Designing an antibody against Selenoprotein W

How does an antibody grip a surface crowded with charge? This site on Selenoprotein W, a small protein of the thioredoxin-like family, spreads aspartates and glutamates over its helices and loops, with a few lysines and small nonpolar patches among them. A binder must repay the cost of stripping water from those charges while fitting the shape between them. Nothing here has been tested at the bench, so every structure and every change in binding is a computed prediction.

The target sequence is: MQLCILIIINIVAYLRLKTELEDQFDDLKFEVEATRSVTGYFEVSVNGKLVHSKKGGDGYVDSPSKLEKIVKAVEAAQ

The starting antibody Fv is: VH: QVQLQQSGGGSVKPGGSLKLSCSASGFTFKGVFLSWVRQTPEKRLEWVASMYSSTLLAYPDTVKGRFTISRDTVKNIVYLQMSSLRSEDTAMYYCVRRKYDEVYWGQGTTVTVSS VL: DVLLTQTPLSLPVSLGEQASISCRSSQSLLDTDGNNQLEWYLQKPGQSPKLLIYKASNRASGVPDRFSGSGSGTDFTLKISRVEAEDLGIYYCFQHYTYKPTFGGGTKLEIK

Computed backbone of the complex, before any changes:
């Protein structure tokens, strides 16, 4: 099964998360969406369900529990 | 179901090197966090290495530059390469596997660093 | 680095009595989802450590309900409501809030 993961702008944070997820899962499909604004968003959705939101107060994926939340959502969508 | 079997311990003189192994049965290494934790003769537990992904590794300052965690995903083995060993590295070394809130510890292997 | 301070270092008890162990963190362990990334382990003599409590208050599988964890942020407590002989050993608190996890110094639970 292929999963769509939508990640909104910060190229360094996106590439780090992409590498970490591709280390764990095969056949992921990443959709990256640029906002009109240049900075400030980092929103991760798994098959349309928002699971991590910098705008909602989560910051970047910089801790084990934040990474595990996204991983768990990808596993559940499979 | 998950079982961790450790090997590779022993005695070595200061400045020496050892490579610890920890093999897993009942799971693959994809999707898990791997760590090495040591227990000193005084019974203090000290974390010494973690692998969160193939490129996201962490070490405390006490061992950084001397210890390296690595894995073989085909053989399901995690390693701890230890170099420039010191007497204070004498401990029981445990490998630890975490999948969310499921945590498994190996049986431990003893490393002794003495003249 | 996150420092965990456990008290007491040694806790002598009589069988059937309550035991209480404290863990204080140098920084908050409460994550943005409202979970405290604090665990409790028991190491029985001759064994590897085993997880008792995760996220401060949840019992791991197979852990008797006489074990309970509480606290939030920087202050955490493990209680054993009626100590049994199989509960003897060293208890450790542990944080995995950061990518550099740390342990408390340990509390030895022993019979008076």
């Amino acid at each position: 099964m292929q999963l769509c993961i939508l990640i909104i702008i910060n190229i360094v944070a996106y590439l780090r998360l992409k590498t970490e997820l591709e280390d764990q899962f095969d056949d992921l499909k990443f959709e990256v969406e640029a906002t009109r604004s240049v900075t400030g968003y980092f929103e991760v959705s798994v098959n349309g369900k928002l699971v991590h939101s910098k705008k909602g107060g989560d910051g970047y994926v910089d801790s084990p529990s934040k990474l595990e939340k996204i991983v768990k959502a990808v596993e559940a969508a499979q | 179901q998950v079982q961790l079997q450790q090997s590779g311990g022993g005695s070595v003189k200061p400045g020496g090197s050892l490579k610890l192994s920890c093999s897993a049965s009942g799971f693959t290494f994809k999707g898990v966090f791997l760590s090495w934790v040591r227990q000193t003769p005084e019974k203090r537990l000290e974390w010494v290495a973690s692998m969160y992904s193939s490129t996201l590794l962490a070490y405390p300052d006490t061992v950084k530059g001397r210890f390296t965690i690595s894995r073989d995903t085909v053989k399901n083995i995690v390693y701890l390469q230890m170099s420039s060993l010191r007497s204070e590295d004498t401990a029981m070394y445990y490998c630890v596997r975490r999948k969310y809130d499921e945590v498994y510890w190996g049986q431990g292997t003893t490393v002794t660093v003495s003249s | 680095d996150v420092l965990l301070t456990q008290t007491p270092l040694s806790l002598p008890v009589s069988l059937g009595e309550q035991a209480s162990i404290s863990c204080r963190s140098s920084q908050s362990l409460l994550d943005t989802d409202g979970n405290n990334q604090l665990e409790w382990y028991l190491q029985k003599p001759g064994q590897s450590p085993k997880l008792l409590i995760y996220k401060a208050s949840n019992r791991a599988s197979g852990v008797p309900d006489r074990f309970s964890g509480s606290g939030s942020g920087t202050d955490f407590t493990l209680k054993i409501s009626r100590v049994e002989a199989e509960d003897l050993g060293i208890y450790y608190c542990f944080q995995h809030y950061t990518y550099k996890p740390t342990f408390g110094g340990g509390t030895k639970l022993e019979i008076k």

Numbering runs sequentially along each chain, and antibody residues are marked VH or VL. Each mutant is built on the current lead and compared with it, beginning with the starting design.

In that design, the VH CDR-H2 loop meets the target's T19, E20 and D23, with a salt bridge from framework residue VH R71 to D23. CDR-H1 spans the target's Q24 and the patch at P64 and L67, and CDR-H3 reaches the helix running from E68 to E75. The VL loops cover the target's D58, D62 to S65, and K69.

What happens to binding when the antibody carries VH F33P, Y52M and S53N? It probably deteriorates sharply, and the complex can no longer be modelled with confidence. VH F33 in CDR-H1 had rested on the target's P64, L67 and E68. In CDR-H2, Y52 had grazed Q24 and P64, and S53 had lain against E20 and D23. Proline may distort its loop, but the swaps arrive together and none can be singled out.

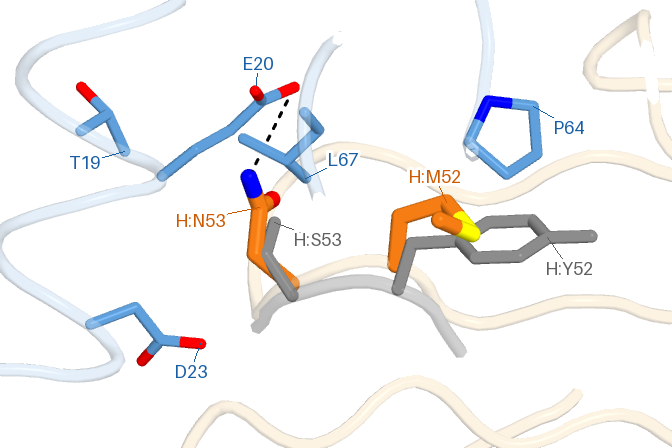
VH S53N and Y52M near the target's E20, D23, P64 and L67, with old side chains gray, new ones orange and target residues blue. In every panel, a dashed line is a polar contact in that particular model; a bond that most other predictions lack is treated as absent in the text.

True or false: the VL Y99R mutant binds less tightly than the current lead. True, by prediction, and its placement becomes uncertain. This CDR-L3 tyrosine lies across the target's D62, S63 and P64 and hydrogen bonds to the S63 backbone. Arginine might seem a natural partner for D62, but a flexible, charged side chain is apparently a poor substitute for the ring here.

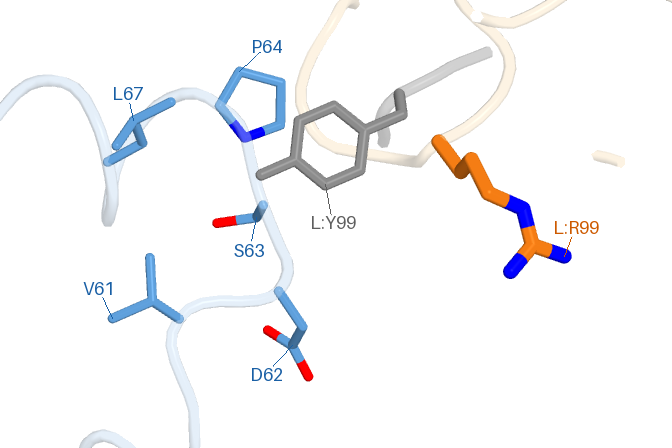
VL Y99R laid onto the earlier design's pose, beside the target's D62, S63 and P64.

Does VH S54A improve or worsen binding? Neither; it looks neutral in the model. The serine hydrogen bonds to the target's D23 through both its hydroxyl and its backbone. Alanine keeps the backbone bond, so the hydroxyl seems dispensable. With no gain, the lead stays as it is.

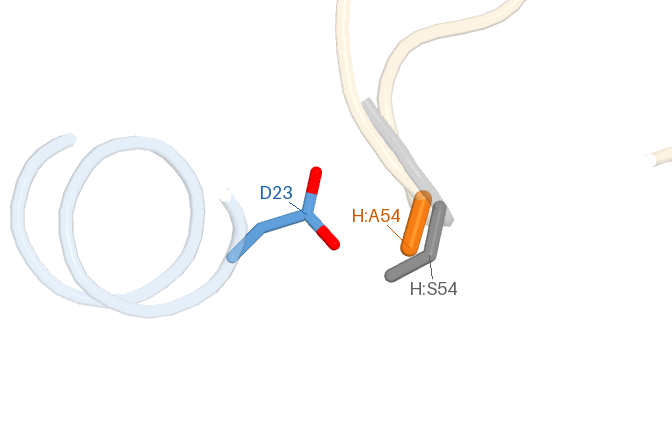
VH S54A next to the target's D23.

If VH G31K, VH L56R and VL Y99I were made, would binding suffer? No, it is expected to hold steady. VH K31 settles against the target's Q24 and F25, where glycine only skimmed Q24. VH L56 had simply leaned on E20, whereas arginine forms a salt bridge with it and hydrogen bonds to the V61 backbone, though it comes close to the target's positive R16. VL I99 gives up the tyrosine's hydrogen bond and only brushes D62 and P64. Gains and losses may cancel, and the swaps are not kept.

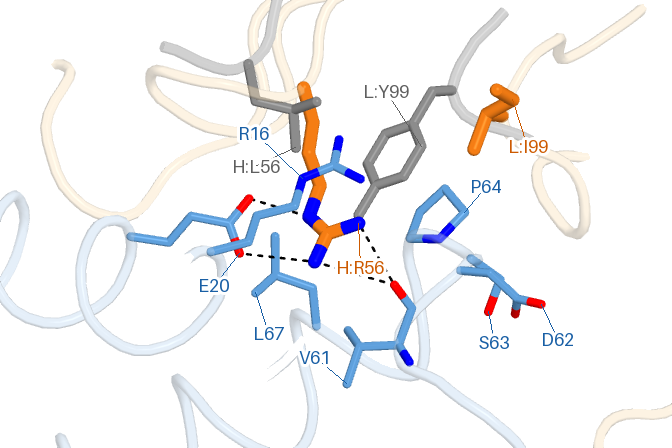
VH L56R and VL Y99I with the target's R16, E20, V61, D62 and P64.

Is the mutant with VH L56Y, VL D31Y and VL Y97N a stronger binder? No, it is predicted to be far weaker, with no dependable pose. Bulky rings replace the leucine on the target's E20 and the CDR-L1 aspartate that hydrogen bonds to S65, while VL Y97, at the fringe of S63 and P64, shrinks. Crowding is plausible, though the culprit is unknown.

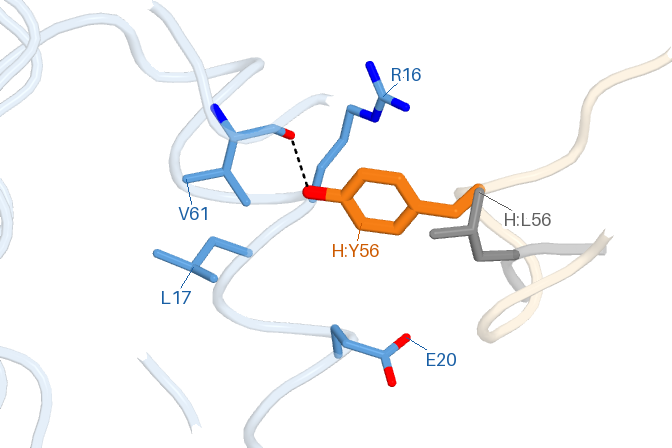
VH L56Y among the target's R16, L17, E20 and V61.

What becomes of binding with VH F33M alone? It probably stays level. Methionine keeps no steady hold on the target's P64, L67 or E68, but VH Y52 moves onto P64, and VH S53 and T55 gain hydrogen bonds to E20. Those neighbours may make up for the missing ring. The lead is unchanged.

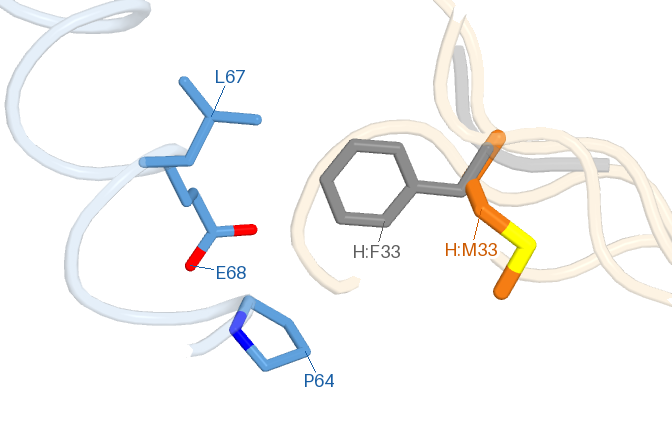
VH F33M near the target's P64, L67 and E68.

True or false: VH Y52E, VH Y100K and VL D33K together loosen binding. True; the predicted loss is large, and no reliable complex emerges. VH Y100 in CDR-H3 had stretched along the target's E68, V71, K72 and E75, hydrogen bonding to E75. VL D33 had formed a salt bridge with K69, which a lysine would be expected to repel, and VH E52 brings negative charge toward an already acidic surface. Any of these could contribute.

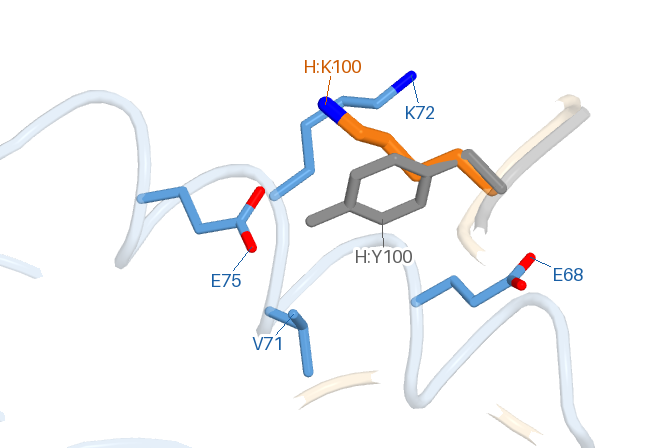
VH Y100K laid onto the earlier design's pose, by the target's E68, V71, K72 and E75.

Can you tell whether VH G31L, VH Y52R and VL D31N help or hurt? They hurt, according to the model. Each looks reasonable locally: VH L31 reaches the target's Q24, F25 and E75, VH R52 forms a salt bridge with E20 and touches L67, and VL N31 preserves the hydrogen bond to S65. Yet VH F33 lifts off P64, L67 and E68. Since F33M loses those contacts without penalty, this is not a full explanation.

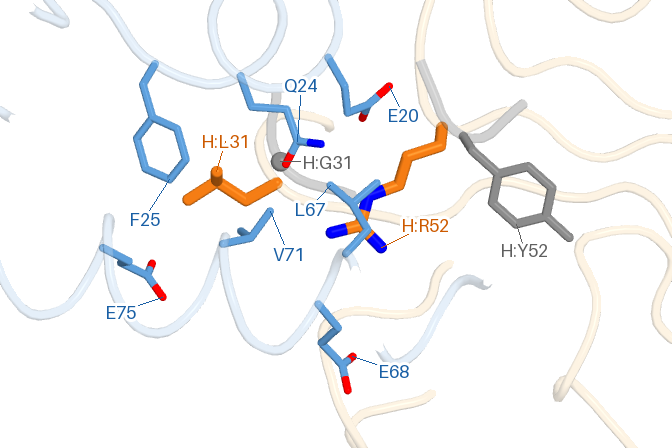
VH Y52R and G31L with the target's E20, Q24, F25, L67 and E75.

Would binding suffer with VH Y100R, VL Y97W and VL Y99L? Yes, predicted binding falls steeply, and the pose is in doubt. The mutant removes the tyrosine along the target's E68 to E75 helix and the one over D62 to P64, and enlarges the ring at VL 97. Losing both broad, hydrogen-bonding side chains at once may be too much.

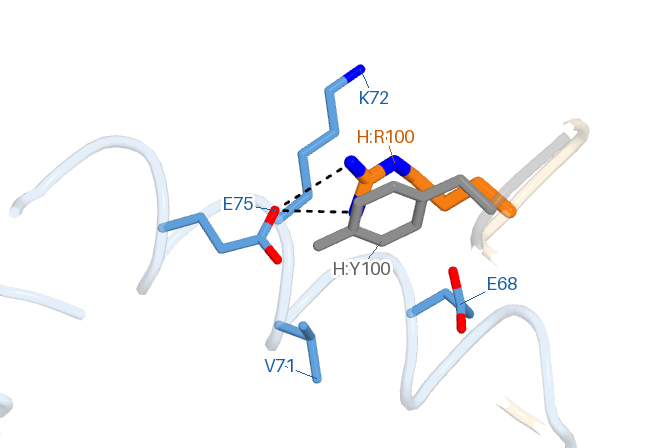
VH Y100R facing the target's E68, V71, K72 and E75.

Does VH S54G make a stronger binder? No, a much weaker one in the prediction, with no trustworthy pose. The lost hydroxyl bond to the target's D23 is unlikely to be the reason, because alanine lacks it too. More likely, glycine gives the CDR-H2 backbone too much freedom to hold its shape against the target.

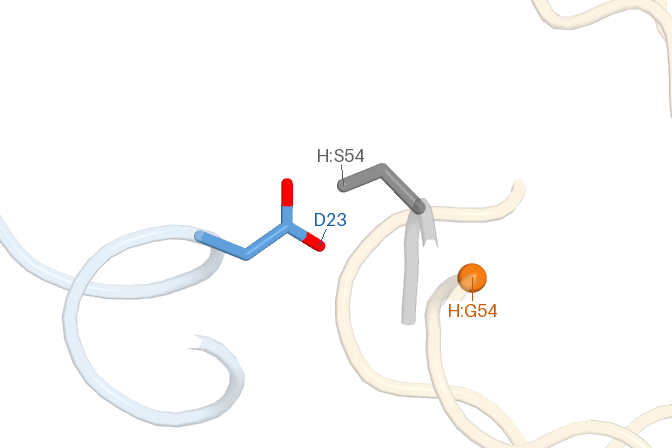
VH S54G beside the target's D23.

What happens when the antibody carries VH L57I? Binding probably stays where it is. Neither side chain makes lasting contact with the target, though nearby VH S53 trades packing against E20 for a hydrogen bond to it. This conservative CDR-H2 swap is not carried forward.

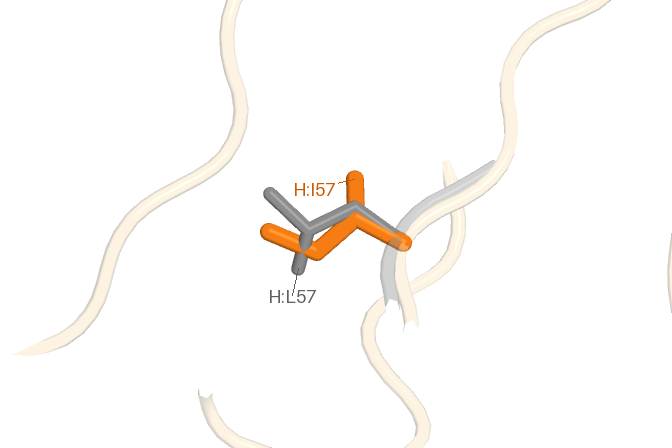
VH L57I, with no target residue close enough to be drawn.

True or false: the mutant with VH L56G, K99H and Y100L binds less tightly. True, and by a wide computed margin, with no convincing placement. Glycine removes the side chain resting on the target's E20. Histidine, mostly uncharged, is unlikely to sustain the VH K99 salt bridge to E75, and leucine cannot make the tyrosine's hydrogen bond to that same glutamate. Their separate costs are unknown.

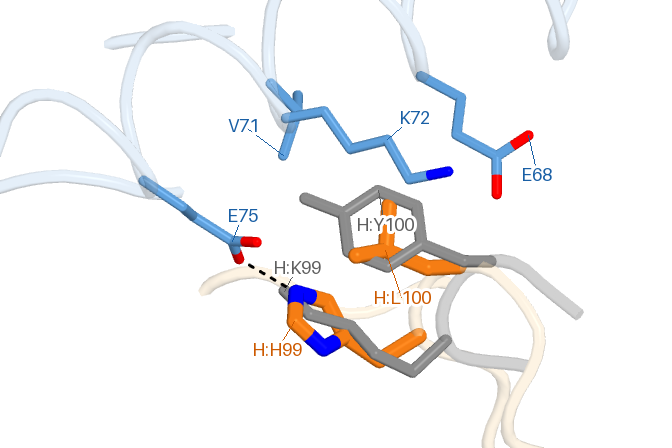
VH Y100L and K99H along the target's E68, V71, K72 and E75.

Does VH G31P improve or worsen binding? It improves it, the model predicts, and this mutant becomes the current lead. Where glycine scarcely reached the target's Q24, proline nestles against Q24, F25, V71 and E75. VH K30 exchanges its salt bridge with D26 for a hydrogen bond to the D23 backbone, and VH Y52 closes on P64. Lysine and leucine also added contacts here, in combinations that brought no gain, so proline's advantage may lie in stiffening CDR-H1 as it fills the gap.

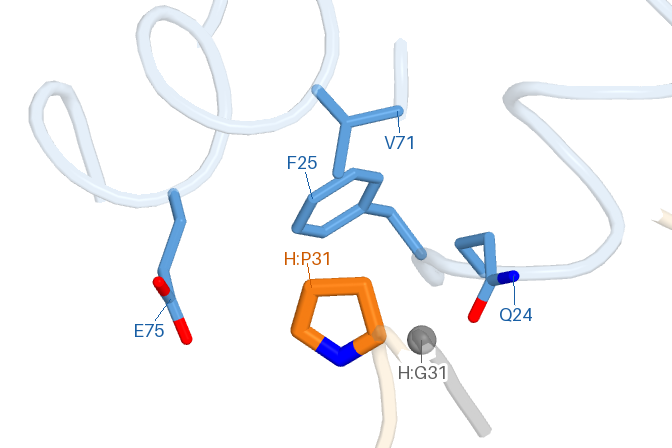
VH G31P with the target's Q24, F25, V71 and E75.

If VH F33W, Y52F and E102D were added, would binding suffer? No, it is expected to improve, and all three join the lead. VH W33 stays on the target's P64, lets go of L67 and hydrogen bonds to E68, as its ring NH allows. VH F52 shifts from P64 to Q24, L67 and V71, nonpolar company that suits a ring with no hydroxyl, and its backbone hydrogen bonds to Q24. VH S53 and T55 gain hydrogen bonds to E20 as S54 loses its bonds to D23. VH 102 in CDR-H3 makes no steady contact before or after. The rings seem the likelier cause, but no swap is isolated.

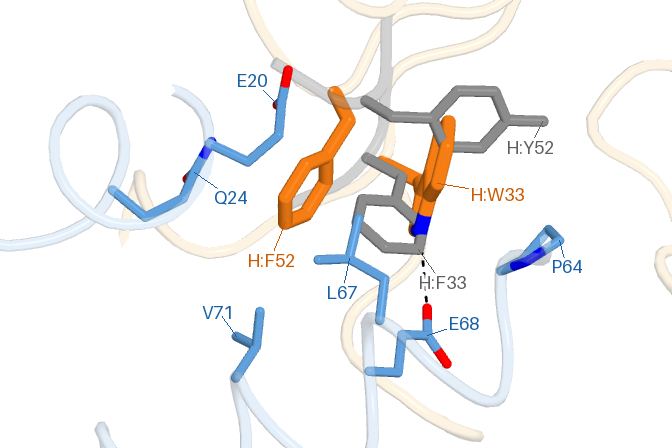
VH Y52F and F33W with the target's Q24, P64, L67, E68 and V71.

Is the mutant with VH S53G, VL D31A and VL T98R a stronger binder? No, it is predicted to be much weaker, and its position is unresolved. It removes the side chains that hydrogen bond to the target's E20 and S65, and puts a long cation where threonine only grazed P64. Glycine may again loosen CDR-H2, though the other swaps could matter as much.

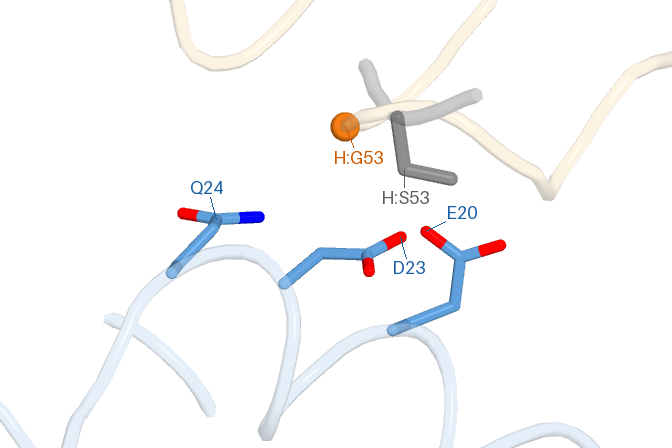
VH S53G near the target's E20, D23 and Q24.

What happens to binding with VH S54A, VH A58V and VL D33E? It probably improves, and all three are kept. VH 54 only brushes the target's D23 as either serine or alanine, and VH 58 stays out of steady contact. VL E33 retains the salt bridge to K69 and remains near the like charge of D58. VH T55 gains contact with T19, but the contacts do little to explain the improvement.

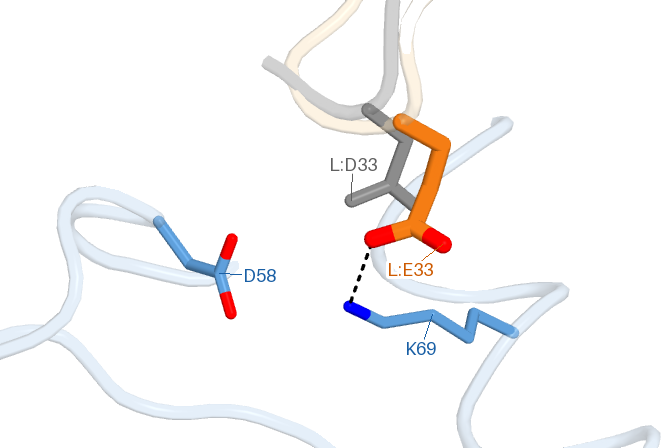
VL D33E with the target's D58 and K69.

This mutant is the best overall, carrying VH G31P, F33W, Y52F, S54A, A58V and E102D with VL D33E. Its predicted binding is far better than the starting design's, although the modelled interface is only moderately confident.

The final sequence is: VH: QVQLQQSGGGSVKPGGSLKLSCSASGFTFKPVWLSWVRQTPEKRLEWVASMFSATLLVYPDTVKGRFTISRDTVKNIVYLQMSSLRSEDTAMYYCVRRKYDDVYWGQGTTVTVSS VL: DVLLTQTPLSLPVSLGEQASISCRSSQSLLDTEGNNQLEWYLQKPGQSPKLLIYKASNRASGVPDRFSGSGSGTDFTLKISRVEAEDLGIYYCFQHYTYKPTFGGGTKLEIK

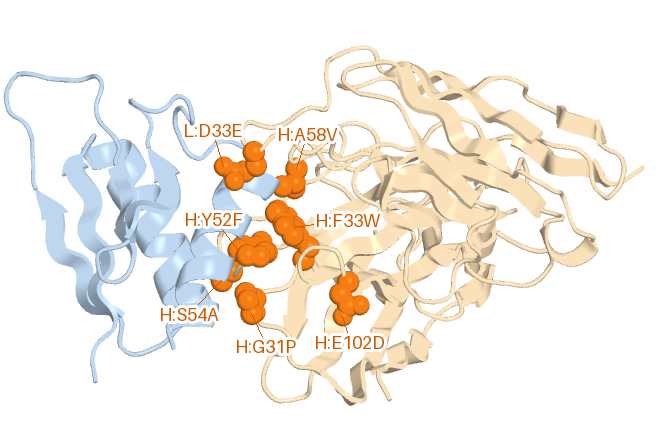
The whole final complex, with the target pale blue, the antibody pale orange and side chains that differ from the start as orange spheres.

What, then, does this target want? The predictions favor a compact, rigid proline at VH 31 against the target's Q24, V71 and E75. With less certainty about each one's share, they favor phenylalanine at VH 52 on L67 and V71, and tryptophan at VH 33 bonding to E68. The best design also keeps tyrosines at VH 100 along the helix and VL 99 over D62 to P64. Around these rings, it answers the target's E20 with hydroxyls at VH 53 and 55, D23 with VH R71, E75 with VH K99, K69 with an acid at VL 33, and S65 with a hydrogen-bonding side chain at VL 31.

The predictions disfavor glycine at VH 54, where serine or alanine serves, and arginine at VL 99. Replacing VH Y100, putting charge at VH 52 and reversing the charge at VL 33 all fare badly too, though only in combination with other swaps. Acidic as the site is, no mutant that adds a lysine or arginine is predicted to bind better.